The binder covered a surface of a GNAT-family acetyltransferase from Acidobacterium capsulatum made up of a helix, its flanking loops, an arginine-rich strand and a tyrosine-bearing loop near the C-terminus. Every structure and binding outcome described here was computed, not measured.

Target sequence: MWTLREATSADYNGFYHLDQQCFPPGIAYSRADFRAFLSQPHSIALLAEGATGALLGFILAGQRRRGELHYGYVVTIDVAESARRQGVGRALLFAVEKHLREEGLASIRLEVAVDNLAAQQFYEREQYRPIGRIPRYYMDKIDALVLEKSLL

Starting minibinder, 92 residues: NAFLDAIAEDLLEAFASDPKQAERIIYSMLGLIRNYLGVYGADVEEAGKRFEEILRKYVAMGPKTPEEQERVAREAVEEVRRLVEEAIRAAQ

The binder's second helix made most of the contacts, while its first lay against the target helix. Each step mutated the working design, meaning the best so far, and mutations were carried forward only where stated.

## Step 1: Ala6→Ile and Glu45→Lys

Ala6, in the binder's first helix, rested against target Ala32, and Glu45, in the third, against target Ile134. With both replaced, the modelled interface deteriorated sharply. No reliable binding arrangement emerged. Isoleucine may have crowded the target helix, or lysine may have been repelled by the arginine-rich strand, but the effects were not separated.

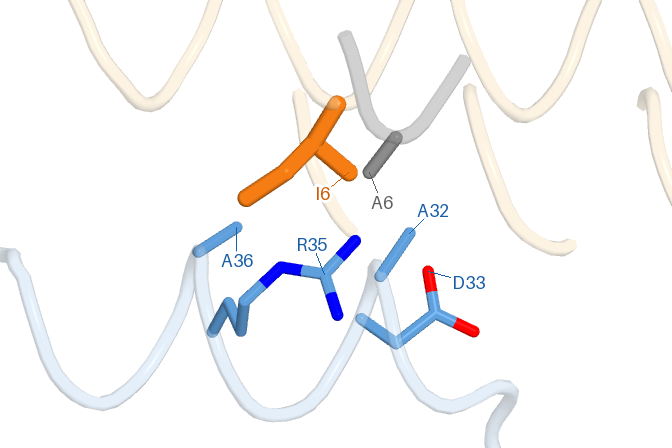
Ala6→Ile near target Ala32 and Ala36, with the old side chain gray, the new one orange and target residues blue. The close-ups each come from a single predicted structure, whose polar contacts are dashed; some don't hold up in repeat predictions, and the text doesn't count them.

## Step 2: Arg34→Gly and Gly41→Trp

Binder Arg34, in the second helix, lay against target Tyr137, while the loop residue Gly41 only grazed target Arg65 and Arg66. The pair of mutations caused a large deterioration, and the binder could not be placed with confidence. Glycine could have removed a contact and loosened the helix, or tryptophan could have strained the loop.

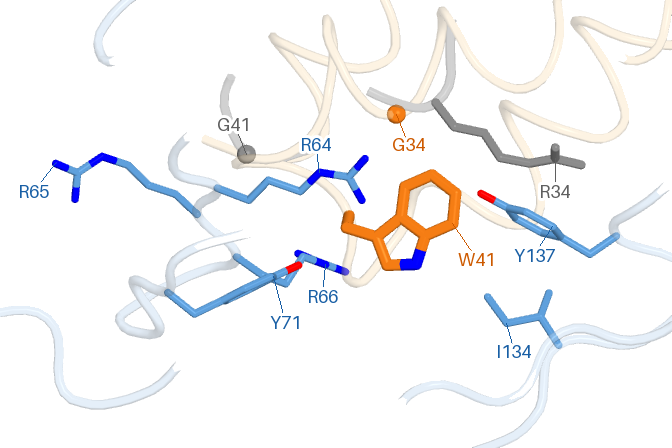
Arg34→Gly and Gly41→Trp, overlaid on the earlier pose, with target Arg65, Arg66 and Tyr137.

## Step 3: Arg24→Val

Early in the binder's second helix, Arg24 touched target Pro25, Gly26 and Met139. The modelled interface deteriorated with valine. The new residue still met Pro25 and Met139 but lost Gly26, suggesting that a short, nonpolar side chain covered this stretch of loop less well.

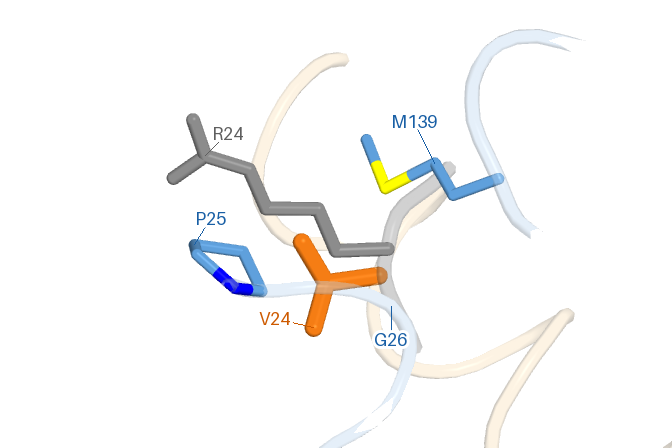
Arg24→Val with target Pro25, Gly26 and Met139.

## Step 4: Phe3→Tyr

Phe3, in the binder's first helix, made only glancing contact with target Ala36 and Gln40. Tyrosine left the modelled interface essentially unchanged and was not adopted. It stayed just as peripheral, although binder Ala2 now met target Ala36. The added hydroxyl apparently had little to engage.

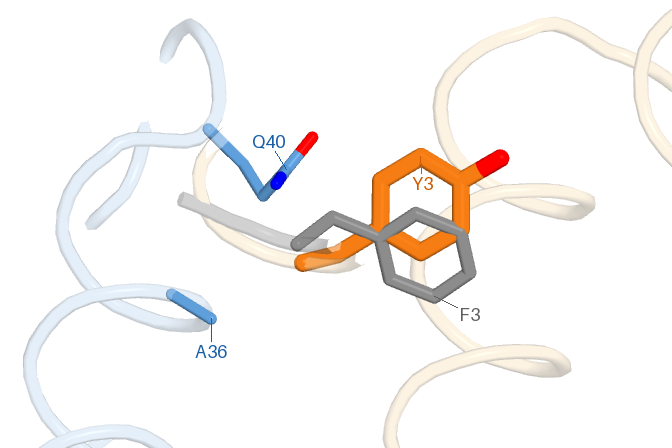
Phe3→Tyr beside target Ala36 and Gln40.

## Step 5: Ala6→Glu

Binder Ala6, which sat against target Ala32, was now mutated alone. The modelled interface deteriorated severely, leaving no dependable placement. Glutamate may have been too large for this close approach, or its charge unwelcome where binder Asp10 already lay near target Asp33.

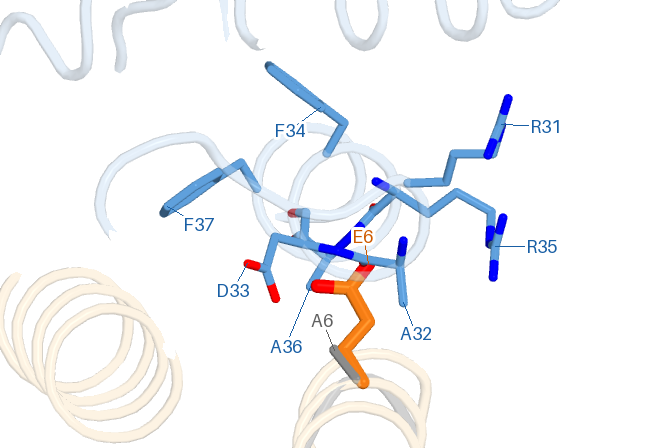
Ala6→Glu, overlaid on the earlier pose, with target Ala32, Asp33 and Arg35.

## Step 6: Asp43→Leu

Asp43, in the loop after the binder's second helix, formed a salt bridge with target Arg66. A large deterioration followed its replacement, and the binder's position became uncertain. Leucine cannot pair with arginine's charge, so the mutation probably removed an anchor at this end of the interface.

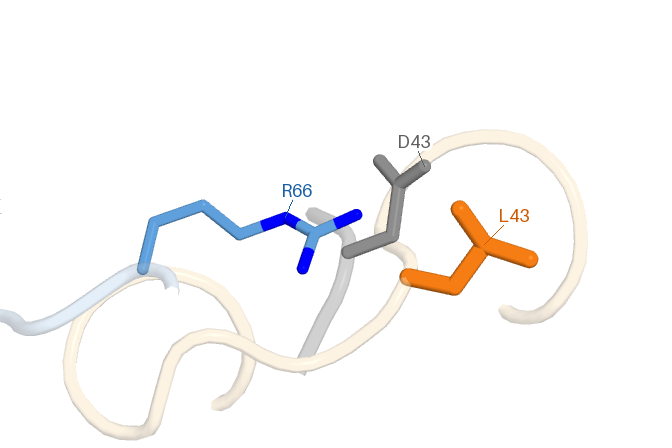
Asp43→Leu, overlaid on the earlier pose, with target Arg66.

## Step 7: Asn35→Ser

From the binder's second helix, Asn35 contacted target Phe37 and hydrogen-bonded to target Arg64. With serine, the modelled interface deteriorated greatly, and no trustworthy complex was predicted. Serine is also polar, but was probably too short to reach both partners.

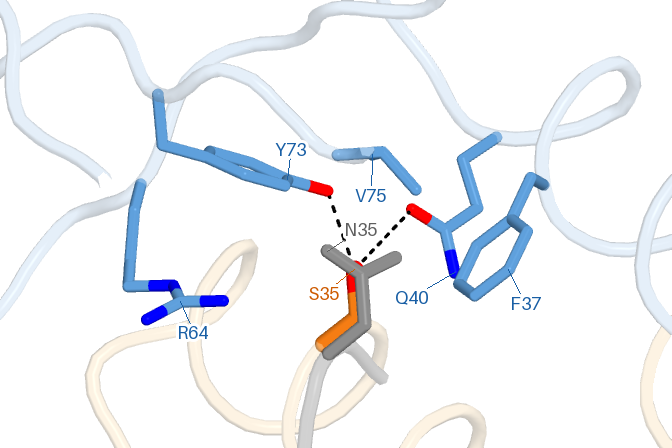
Asn35→Ser among target Phe37, Gln40 and Arg64.

## Step 8: Tyr40→Arg

Tyr40, at the end of the binder's second helix, leaned on target Pro41. Arginine brought a steep deterioration, with no well-defined binding mode. Aromatic rings stack well against proline, and a flexible cation was presumably a poor substitute, especially near the target's arginines.

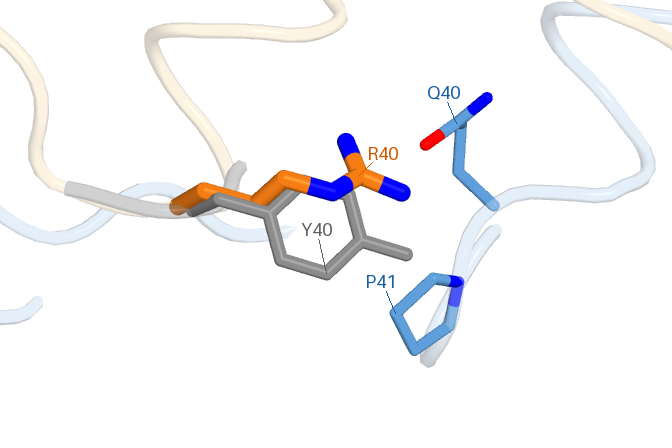
Tyr40→Arg, overlaid on the earlier pose, with target Gln40 and Pro41.

## Step 9: Ser28→Thr

Midway along the binder's second helix, Ser28 hydrogen-bonded to target Asp33. The modelled interface improved, and threonine entered the working design. Thr28 bonded instead to the backbone of target Gly26 and nestled against target Tyr29, while binder Asp10 lost its hydrogen bond to target Ser30. The extra methyl group probably added packing while leaving a hydroxyl available to the loop.

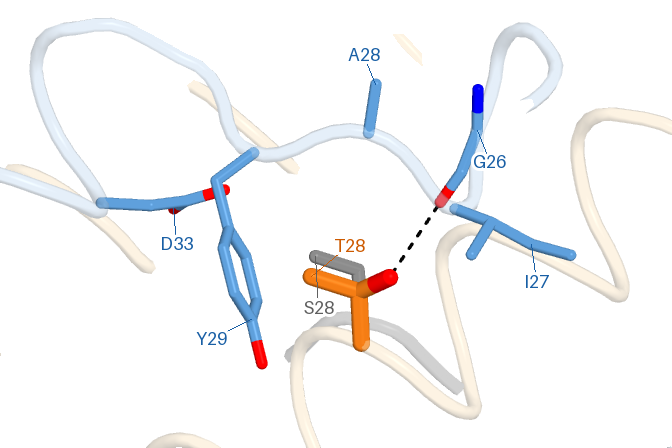
Ser28→Thr with target Gly26, Tyr29 and Asp33.

## Step 10: Asn35→Asp

This mutation kept the shape of binder Asn35, the partner of target Phe37 and Arg64, but added a negative charge. The modelled interface deteriorated sharply. Despite the prospect of a salt bridge to Arg64, the binder found no convincing position. A carboxylate may have been costly to bury beside Phe37, and it lacks the amide's hydrogen-bond donor.

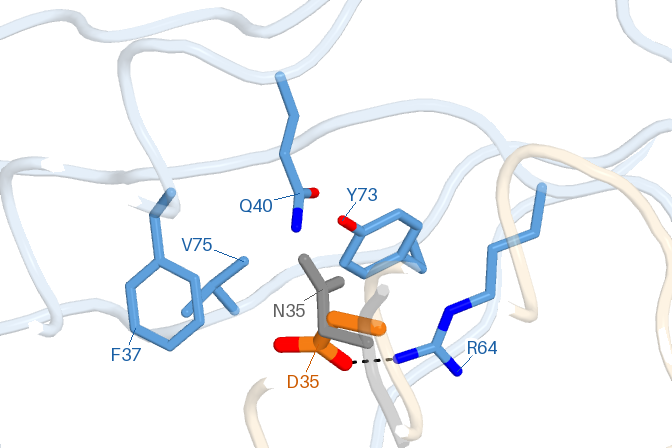
Asn35→Asp near target Phe37, Gln40 and Arg64.

## Step 11: Asn35→Trp

Binder Asn35, still touching target Phe37 and Arg64, was next exchanged for a bulky aromatic residue. The result was a large deterioration. Tryptophan lay against target Ala36, Phe37 and Gln40 but made no hydrogen bond to Arg64. Although the first helix gained contacts, binder Leu32 parted from target Asp33, and binder Val39 from target Gln40 and Pro41. Together with serine and aspartate, this suggested a site suited to a neutral, medium-sized amide.

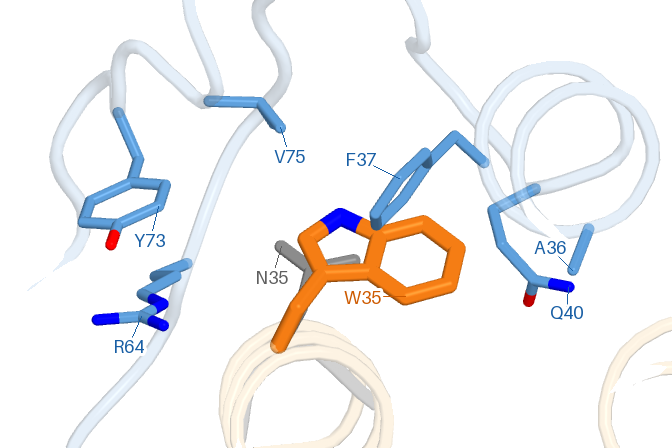
Asn35→Trp with target Ala36, Phe37, Gln40 and Arg64.

## Step 12: Arg24→Asn

In the working design, binder Arg24 now hydrogen-bonded to the backbone of target Pro25 and touched target Gly26, Ile27 and Met139. Asparagine improved the modelled interface and was retained. It made the same contacts, so these did not explain the gain. Elsewhere, binder Asn35 acquired a hydrogen bond to target Gln40, binder Tyr36 and Val39 eased away from Gln40, and binder Glu23 left target Met139. Asparagine may have offered the polar group that valine lacked, with less flexibility than arginine.

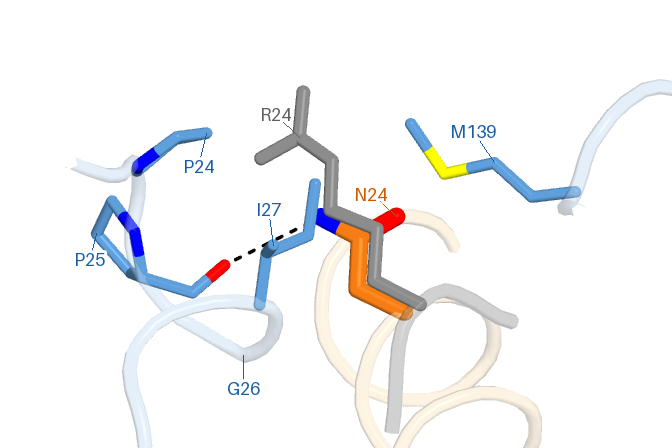
Arg24→Asn with target Pro25, Gly26, Ile27 and Met139.

## Step 13: Phe3→Trp and Tyr36→Phe

Binder Phe3 only brushed target Ala36, as binder Tyr36 did target Gln40. When both were mutated, the modelled interface deteriorated greatly. The new side chains remained equally marginal, leaving the cause unclear. Among other shifts, binder Asn24 lost its hydrogen bond to target Pro25, and binder Tyr27 reached target Gly26 and Asp140. The binder may have settled differently, but neither mutation could be singled out.

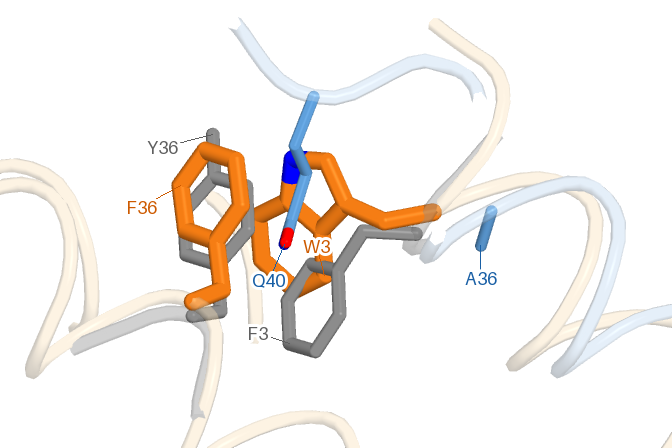
Phe3→Trp and Tyr36→Phe beside target Ala36 and Gln40.

## Step 14: Gln21→Glu and Gly31→Arg

In the binder's second helix, Gln21 rested on target Pro25, and Gly31 had no consistent partner. The modelled interface improved, and both mutations were carried forward. Arg31 hydrogen-bonded to target Tyr29 and the backbone of Gly26 and Ile27, while lying against Ile27, Tyr29, Tyr137 and Tyr138. Glu21 scarcely reached Pro25, and binder Asn24 traded its hydrogen bond there for simple packing. The arginine network was a plausible source of the gain, although neither mutation was tested alone.

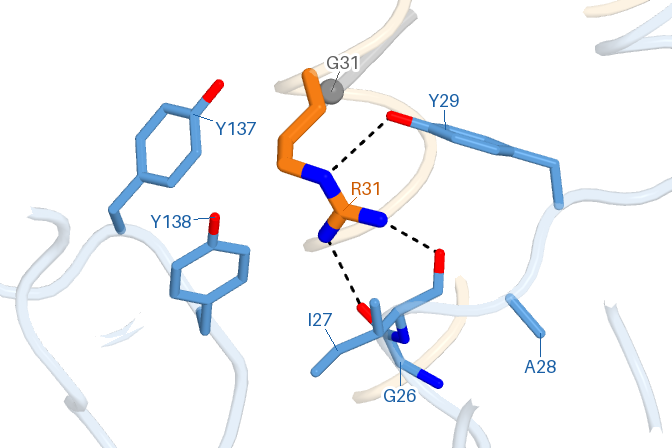
Gly31→Arg among target Gly26, Ile27, Tyr29, Tyr137 and Tyr138.

## Step 15: Arg31→Trp

Binder Arg31 linked the target's Gly26–Tyr29 loop with Tyr137 and Tyr138. Its replacement produced a large deterioration. Tryptophan met target Phe37, Tyr73, Val75 and Tyr137 and hydrogen-bonded to Tyr73, Glu111 and Tyr137, but abandoned the Gly26–Tyr29 loop. Binder Tyr27 also lost target Tyr138. Filling the space therefore seemed to matter less than arginine's ability to donate hydrogen bonds to that loop.

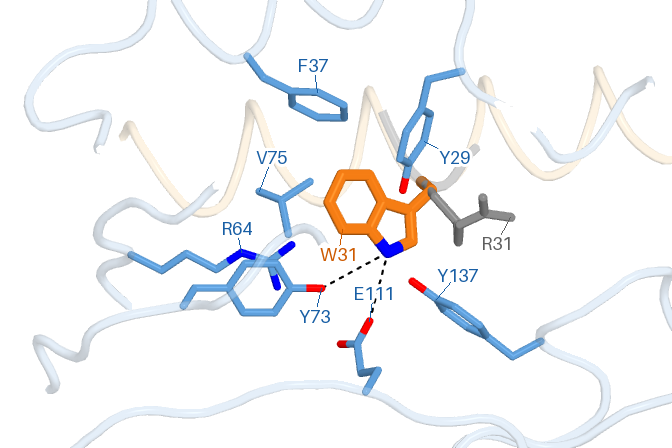
Arg31→Trp with target Tyr29, Phe37, Tyr73, Glu111 and Tyr137.

## The resulting design

The best design carried Gln21→Glu, Arg24→Asn, Ser28→Thr and Gly31→Arg. Its modelled interface was greatly improved over the start and was predicted with confidence.

Final sequence: NAFLDAIAEDLLEAFASDPKEAENIIYTMLRLIRNYLGVYGADVEEAGKRFEEILRKYVAMGPKTPEEQERVAREAVEEVRRLVEEAIRAAQ

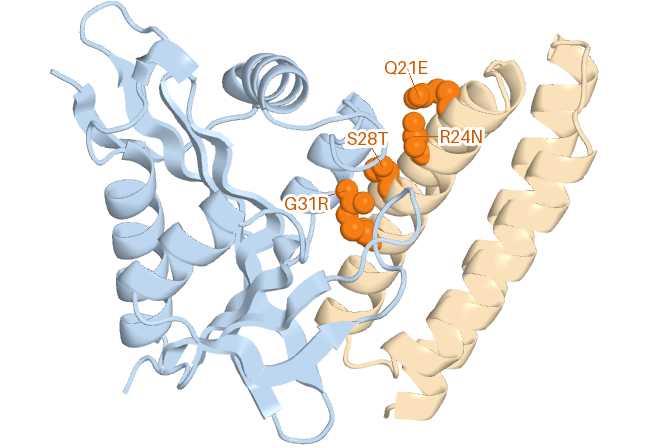
The whole final complex, with the target pale blue, the binder pale orange and side chains that differ from the start as orange spheres.

The predictions favored a second helix that engaged the target's Pro25–Tyr29 loop with polar side chains: a compact amide at binder position 24, threonine at 28 and a long hydrogen-bond donor, arginine, at 31. Farther along, they favored asparagine at 35 against target Phe37, Gln40 and Arg64, an aromatic ring at 40 on target Pro41, and an acid at 43 opposite target Arg66. A small residue suited position 6, facing target Ala32.

Other modelled contacts were never probed by mutation. Binder Glu9 and Lys20 formed salt bridges with target Arg35 and Asp140, respectively, binder Tyr27 lay on target Tyr138 and Met139, and binder Gly38 shared a backbone hydrogen bond with target Arg65.

The predictions disfavored glutamate at binder position 6, valine at 24, arginine at 40, leucine at 43 and every replacement tried at 35. They also argued against tryptophan at 31 or 35, where added bulk made new contacts at the expense of existing hydrogen bonds.